The target is a RelE/ParE family toxin from a type II toxin-antitoxin system of Hyphomicrobiales: MARLLFTQAARADLADAVNWYDTHAPHVVPQFRDALRSALIRIAENPKQFPPALKNTRRALLRRFPYILVFREMHDAVYVVAVFHTSRDPLIWKRRS

The starting binder is an antibody Fv: VH: QVQLVQSGAEVKKPGSSVKVSCKASGYTVTDLEINWVRQAPGQGLEWIGQIIPADGITNYNAKFQGRVTITVDKSTTTAYMELSSLRSEDTAVYFCAGRPLGRGSSERYYWGQGTTVTVSS VL: DIQMTQSPSSLSASVGDRVTITCKASQDVIKYLAWYQQKPGKAPKFLIYYASNRAWGVPDRFSGSGSGTDFTLTISSLQPEDFATYFCQQEISLPSTFGQGTKLEIK

Folding the sequences together gives this model.
């Protein structure tokens, strides 16, 4: 199982997503957190199962939620660099390292 | 056996800078993830930032962004942390800690002895 | 930032006792949780990684458990050298953050 690390930018993205659900559909927040946990475990177990994206990254779509995790494999860790709604411009995270 | 040996204690005036060194032995510094952590008197531990030379990565706690620089000198196998615009609340013991890179290395994490930095007028 | 909260802040126990210390994360850290022992004037000593794995050379009386937000460090038979302050640390999110510490005093 790989080390997982959220960048500060990705943590902020996640906080924004949770806050949106907490404001508009608070009963969904637990299911969103469960979907996130499931995706993170799958990424940590086998990051290469997920399709490539820009800048040497991969992307994982959350089950039942319109959110994508963008992550990069580094020396012996996987960095989650972005968490985006599928309707957003995929280039928003492009400047992140 | 891996050791991280840090530079000696420093007394500094507010507004000045300090540069703490952390020399690795038993590993080259480029084979480590180096983290810097401080501990103010009677307080808990606070992560300052990291450098991962193998991946070309430097990350800082936003609390210190703009005041801290973490670097490595590969020829001397030494890491450095420089903190500028010092304030009295920066008085602390500063630790470097090195995590070996690679699979099977997760069970080891080496800490330097600490460097006391005192900031007083 | 992910806040780490330890309980209790301090405790007293006798040699041979079973001691538990808890750590709660403000957000899910899965199992990316480490434990450290620190004696006065010394650097922290790496005890547990990934919530439950003992670090190199750590005696088997130390064990960790938990996943998600709730974690426990257990010392199964307390020894005189175990008096110290214990810290948890989450290692999934930058900045990495530590619990406030639990001071273990031996009677």
């Amino acid at each position: 199982m790989a080390r997982l690390l959220f960048t500060q930018a990705a943590r902020a993205d996640l906080a924004d997503a949770v806050n949106w659900y907490d404001t508009h559909a608070p009963h969904v927040v637990p299911q969103f957190r469960d979907a996130l946990r499931s995706a993170l475990i799958r990424i940590a177990e086998n990051p290469k199962q997920f399709p490539p994206a820009l800048k040497n990254t991969r992307r994982a779509l959350l089950r039942r939620f319109p959110y994508i995790l963008v992550f990069r494999e580094m020396h012996d860790a996987v960095y989650v660099v972005a968490v985006f709604h599928t309707s957003r411009d995929p280039l928003i995270w492009k400047r992140r390292s | 056996q891996v050791q991280l040996v840090q530079s000696g204690a420093e007394v500094k005036k507010p507004g000045s800078s300090v540069k703490v060194s952390c020399k690795a032995s038993g590993y080259t510094v480029t084979d480590l993830e180096i983290n810097w952590v401080r501990q103010a008197p009677g307080q808990g531990l606070e992560w300052i930032g990291q450098i991962i030379p193998a991946d070309g990565i430097t990350n800082y706690n936003a609390k210190f962004q703009g005041r801290v620089t973490i670097t490595v000198d590969k020829s001397t196998t030494t890491a450095y942390m420089e903190l500028s615009s010092l304030r009295s609340e920066d008085t602390a013991v500063y630790f470097c800690a090195g995590r070996p890179l690679g699979r099977g290395s997760s069970e080891r994490y080496y800490w330097g002895q600490g460097t006391t930095v005192t900031v007083s007028s | 930032d992910i806040q780490m909260t330890q309980s209790p802040s301090s405790l007293s126990a006798s040699v041979g006792d079973r001691v538990t210390i808890t750590c709660k994360a403000s957000q899910d850290v899965i199992k990316y949780l480490a434990w450290y022992q620190q004696k006065p004037g010394k650097a922290p000593k790496f005890l547990i990684y990934y919530a439950s794995n003992r670090a190199w050379g750590v005696p088997d009386r130390f064990s960790g458990s938990g996943s998600g937000t709730d974690f426990t460090l257990t010392i199964s038979s307390l020894q005189p050298e175990d008096f110290a302050t214990y810290f948890c640390q989450q290692e999934i999110s930058l900045p990495s953050t530590f619990g406030q510490g639990t001071k273990l005093e031996i009677k």

The site spans the target's N-terminal segment from Met1 to Gln8, helical residues including Arg11, Leu14, Arg37 and Leu40, and a strand-and-loop patch around Met74, His75, Asp76 and Tyr79. Binder residues are marked VH or VL, unmarked residues belong to the target, and numbering is sequential along each chain. Every effect comes from comparing computer-predicted interfaces, so neither structures nor outcomes are measured. Each candidate is made from and compared with the reference, the best design so far.

What does VH D55L/VL E91D do to the starting design? Predicted binding is sharply reduced. VH Asp55 in CDR-H2 rests against Met74 and His75, while VL Glu91 in CDR-L3 only grazes Leu4 and Leu5. The edits remove one charge and shorten the reach of another, but the candidate has no reliable modelled pose, so neither can be singled out.

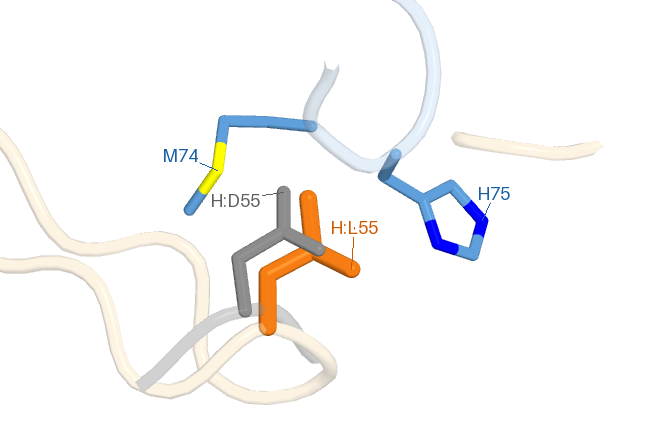
VH D55L is overlaid on the reference pose near Met74 and His75, with the old side chain gray, the new one orange and target residues blue. These views use one predicted model apiece and draw its polar contacts as dashes; the text follows the consensus of the predictions, so the two can differ.

How does VH I52V/I57F fare? Predicted binding is improved. In CDR-H2, VH Ile57 packs against Met74 alone, whereas VH Phe57 reaches Tyr79 too. The smaller VH Val52 trades a faint contact with Tyr79 for one with His75, and the backbone of VH Ala62 gains a hydrogen bond to Gln8. An aromatic ring plausibly suits the methionine and tyrosine surface, although the edits are not tested separately. Both enter the reference.

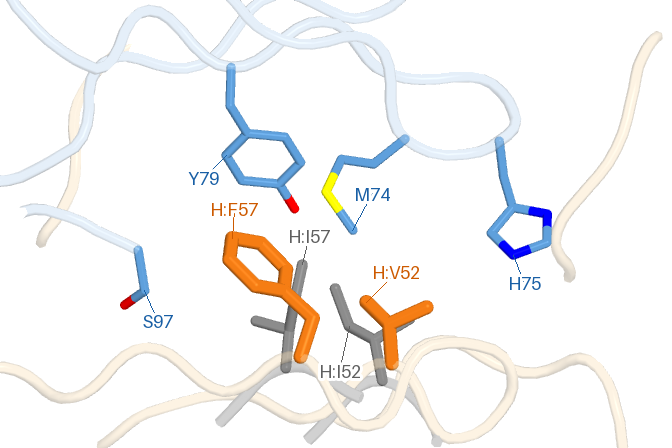
VH I52V/I57F is shown with Met74, His75 and Tyr79.

What happens with VL L94W? It is predicted to diminish binding greatly. VL Leu94 in CDR-L3 lies against Leu5, Phe6 and Thr7, and forms a main-chain hydrogen bond with Phe6. No dependable pose emerges with tryptophan. Its bulky rings may not fit where the two backbones must approach so closely.

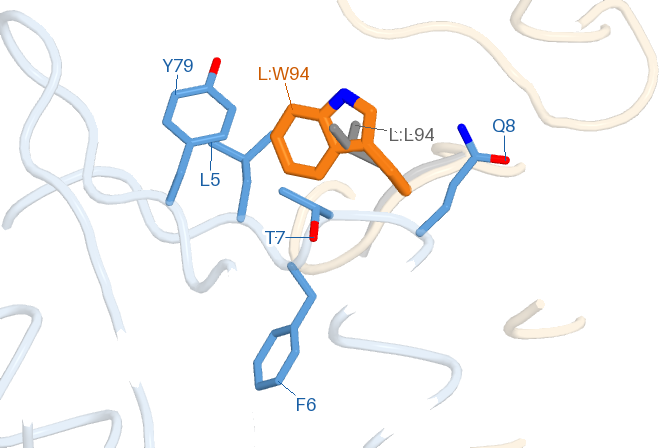
VL L94W is overlaid on the reference pose beside Leu5, Phe6 and Thr7.

And VH R99D/VL Y32L? Predicted binding is heavily reduced. VH Arg99 in CDR-H3 packs against Arg3 despite their like charges, so aspartate looks attractive on paper. VL Tyr32 in CDR-L1, however, covers Met1, Arg3 and Leu4 and hydrogen-bonds to the Ala2 backbone, a bond leucine's side chain cannot make. With no trustworthy pose, the value of the charge reversal stays unknown.

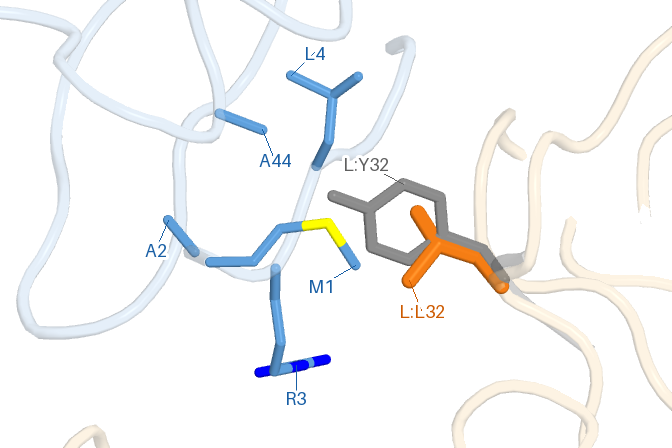
VL Y32L is overlaid on the reference pose beside Met1, Ala2, Arg3 and Leu4.

What comes of VL S93W? This edit is predicted to boost binding greatly. VL Ser93 in CDR-L3 offers a hydrogen bond to Arg11, whereas VL Trp93 packs against Phe6, Arg11 and Leu14. The indole probably gains by covering nonpolar surface while lying against the arginine, a common partner for aromatic rings. Elsewhere, VH Gln50 settles against Tyr79 and VL Tyr50 bonds to the Met1 backbone. This candidate becomes the reference.

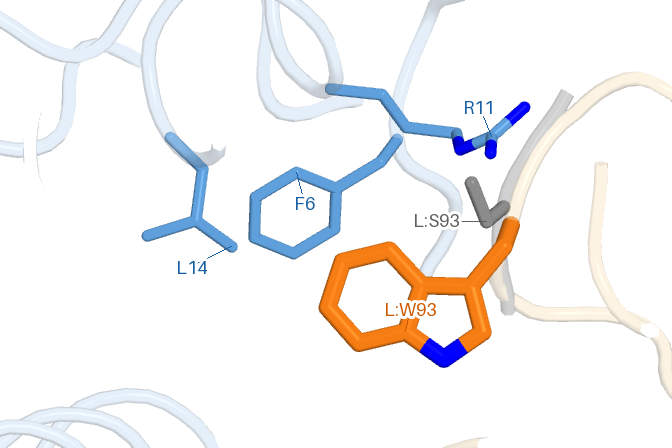
VL S93W is shown with Phe6, Arg11 and Leu14.

Where does VL D28L/Y50L lead? Predicted binding is essentially unchanged. In CDR-L1, the salt bridge from VL Asp28 to Arg37 gives way to leucine packing. In CDR-L2, VL Tyr50 bonds to Met1 and lies against Arg3, while VL Leu50 merely brushes Met1. New contacts from VH Asp55 to His75 may offset these losses, or the lost contacts may be worth little. The reference stays.

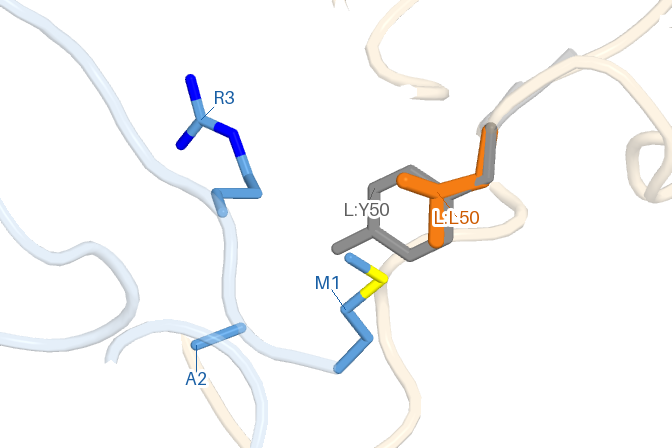
VL Y50L is shown with Met1, Ala2 and Arg3.

What is the effect of VH G102A/VL Y32M? Predicted binding is strongly reduced, and the model finds no convincing pose. VH Gly102 in CDR-H3 only skims Asp76, though an added methyl group could restrict the loop's shape. Methionine at VL 32 is hydrophobic but lacks the ring and hydroxyl that meet the target's N-terminus. Either edit could be responsible.

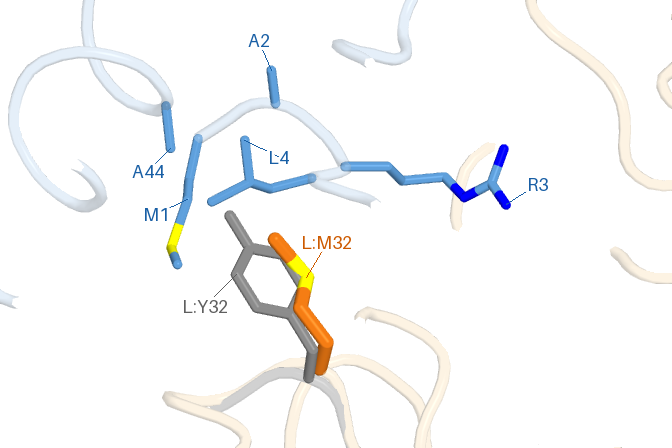
VL Y32M is overlaid on the reference pose beside Met1, Ala2, Arg3 and Leu4.

How about VL Y32F alone? It is predicted to diminish binding sharply. Phenylalanine keeps the packing against Met1, Arg3 and Leu4 but loses the hydrogen bond to the Ala2 backbone. Farther away, the contacts of VH Ala62 with Gln8 and VL Leu94 with Thr7 also disappear. Since only a hydroxyl is removed, that bond appears to help seat the Fv, and its loss may contribute whenever VL Tyr32 is replaced.

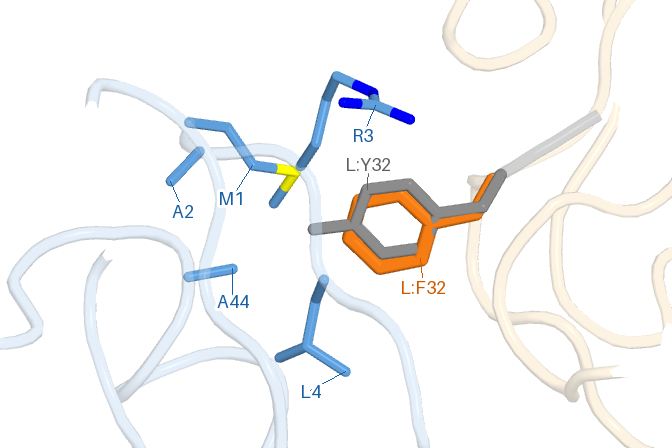
VL Y32F is shown with Met1, Ala2, Arg3 and Leu4.

What follows from VL Y32G/P95K? Predicted binding is greatly reduced, with no reliable pose. Glycine removes the entire side chain that VL Tyr32 presents to the N-terminus. Lysine replaces VL Pro95, which rests on Gln8 and probably stiffens CDR-L3. The tyrosine loss could be enough, so the lysine's effect remains open.

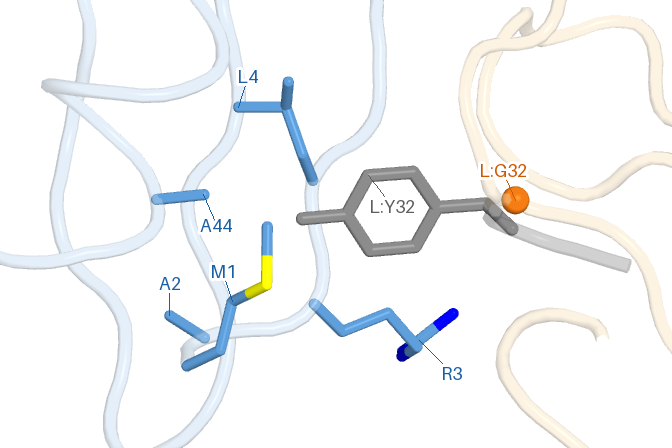
VL Y32G is shown with Met1, Ala2, Arg3 and Leu4.

How does VH L101P/VL W93S compare? The pair is predicted to diminish binding substantially. VH Leu101 in CDR-H3 packs against His75, whereas proline only grazes Asp76. VL Ser93 recovers its hydrogen bond to Arg11 but gives up the tryptophan's packing, and VL Tyr50 loses its hold on Met1 and Arg3. The earlier comparison of serine and tryptophan suggests this reversal explains much of the drop, leaving proline's share uncertain.

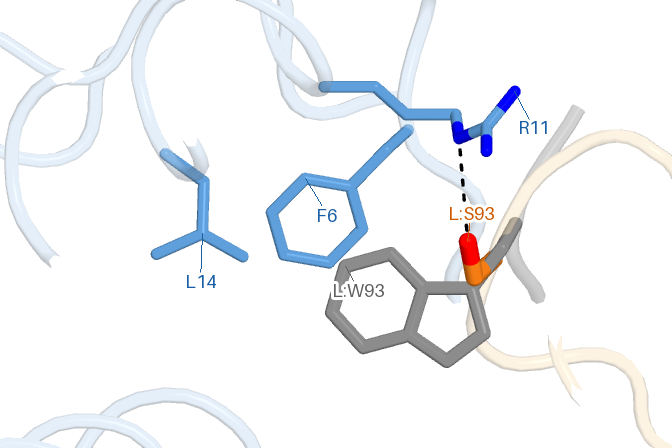
VL W93S is shown with Phe6, Arg11 and Leu14.

What about VH D55T/VL Y32V? Predicted binding is again sharply reduced. In the reference, VH Asp55 touches Met74 and hydrogen-bonds to His75. Threonine is still polar but uncharged, while valine at VL 32 has neither tyrosine's reach nor its hydroxyl. The pose is too uncertain to read, and the tyrosine loss masks any effect of threonine.

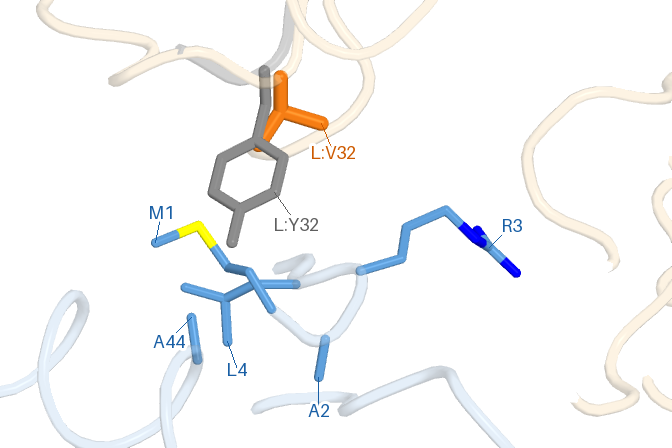
VL Y32V is shown with Met1, Ala2, Arg3 and Leu4.

What does VL W93D bring? Predicted binding is reduced by a wide margin. Aspartate forms a salt bridge with Arg11 but no longer covers Phe6 or Leu14. VL Asp1 also loses its own salt bridge to Arg11, so one ion pair simply replaces another. As with serine, a polar contact to the arginine seems a poor substitute for broad aromatic packing.

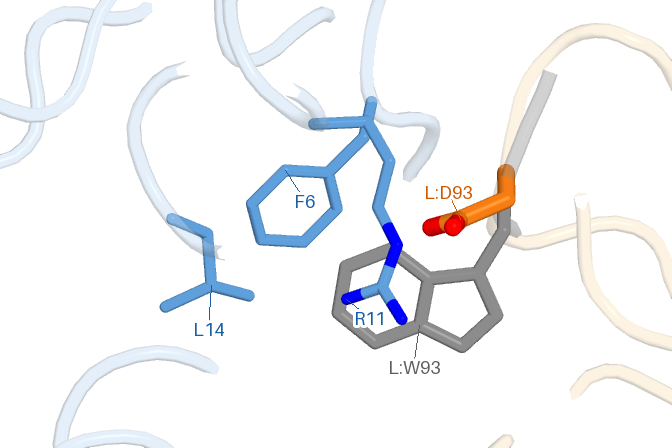
VL W93D is shown with Phe6, Arg11 and Leu14.

How does VH L101G turn out? Predicted binding is improved. Glycine gives up leucine's packing against His75 and makes only light contact with His75 and Asp76. However, VH Glu33 now packs against His75 and forms a backbone hydrogen bond with it, and VH Val52 closes in on it too. Removing the side chain, or loosening CDR-H3, may let these neighbors fit the target loop better. The edit joins the reference.

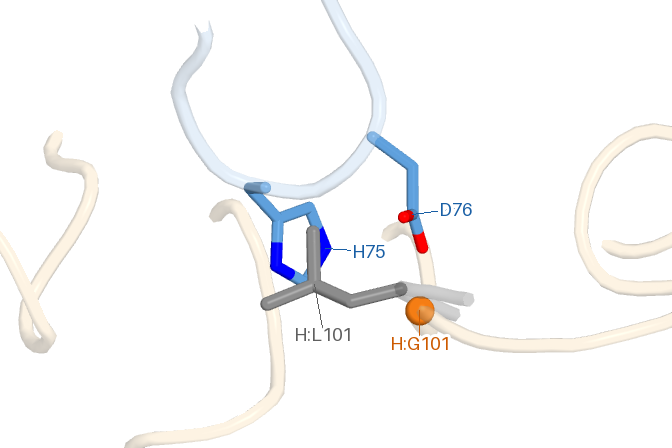
VH L101G is shown with His75 and Asp76.

What results from VH L32Y/VL I30R? These edits are predicted to diminish binding greatly. VH Leu32 in CDR-H1 has only slight contact with His75, while VL Ile30 in CDR-L1 packs against Arg37 and Leu40. Arginine at VL 30 could be repelled by Arg37, and tyrosine could crowd CDR-H1, but without a dependable pose both explanations are tentative.

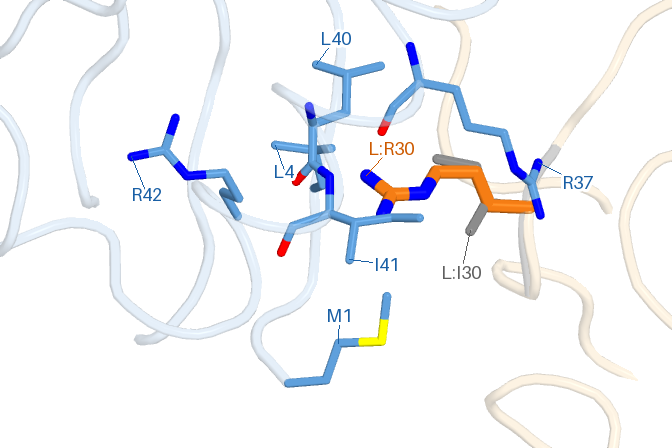
VL I30R is overlaid on the reference pose near Arg37, Leu40 and Ile41.

And VH L32R/VL P95R? Predicted binding is heavily reduced, and no credible pose emerges. The edits replace the leucine near His75 and the proline against Gln8, adding two positive charges opposite a site already rich in arginine. Repulsion or altered loop shapes might be responsible. Neither position is ever changed alone.

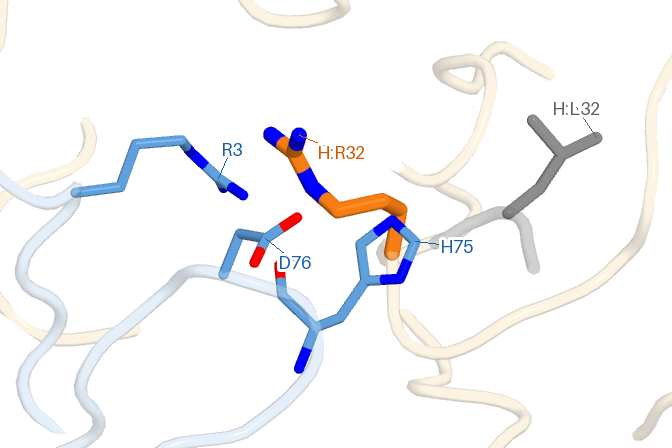
VH L32R is overlaid on the reference pose near Arg3, His75 and Asp76.

What does VH F57Y do? Predicted binding is about the same. Tyrosine packs against Met74 and Tyr79 just as phenylalanine does, and its hydroxyl finds no hydrogen-bond partner on the target. The shared ring seems to supply the useful contact here, and the reference keeps phenylalanine.

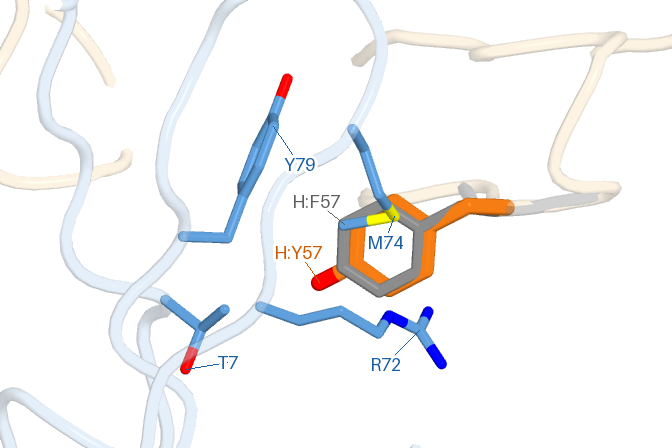
VH F57Y is shown with Met74 and Tyr79.

The best design carries VH I52V/I57F/L101G and VL S93W. Its modelled interface is confident, and its predicted binding is greatly improved over the start.

Its sequence is: VH: QVQLVQSGAEVKKPGSSVKVSCKASGYTVTDLEINWVRQAPGQGLEWIGQIVPADGFTNYNAKFQGRVTITVDKSTTTAYMELSSLRSEDTAVYFCAGRPGGRGSSERYYWGQGTTVTVSS VL: DIQMTQSPSSLSASVGDRVTITCKASQDVIKYLAWYQQKPGKAPKFLIYYASNRAWGVPDRFSGSGSGTDFTLTISSLQPEDFATYFCQQEIWLPSTFGQGTKLEIK

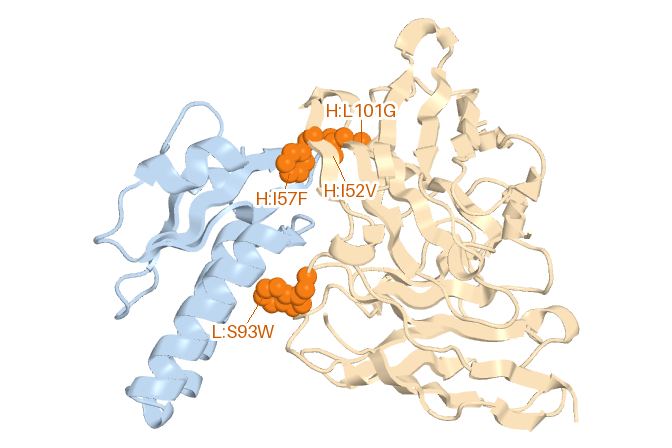
The final complex shows the target in pale blue, the binder in pale orange and the side chains that differ from the start as orange spheres.

For this target, the predictions favor a VL that grips the N-terminal segment. That means tyrosine at VL 32, its hydroxyl bonded to the Ala2 backbone, and tryptophan at VL 93 across Phe6, Arg11 and Leu14. VL Ile92 and VL Leu94 pair their backbones with Phe6, and leucine is preferred to tryptophan at VL 94. Against Met74 and Tyr79, either phenylalanine or tyrosine serves at VH 57, alongside VH Val52. Glycine at VH 101 appears to let VH Glu33 engage His75 while keeping its salt bridge to Arg3.

The predictions argue against replacing VL Tyr32, even with phenylalanine, and against small polar residues at VL 93. Added positive charges also fare poorly, though they appear only in paired edits. VL Asp28 and VL Tyr50 look more tolerant, since changing both to leucine leaves predicted binding about level.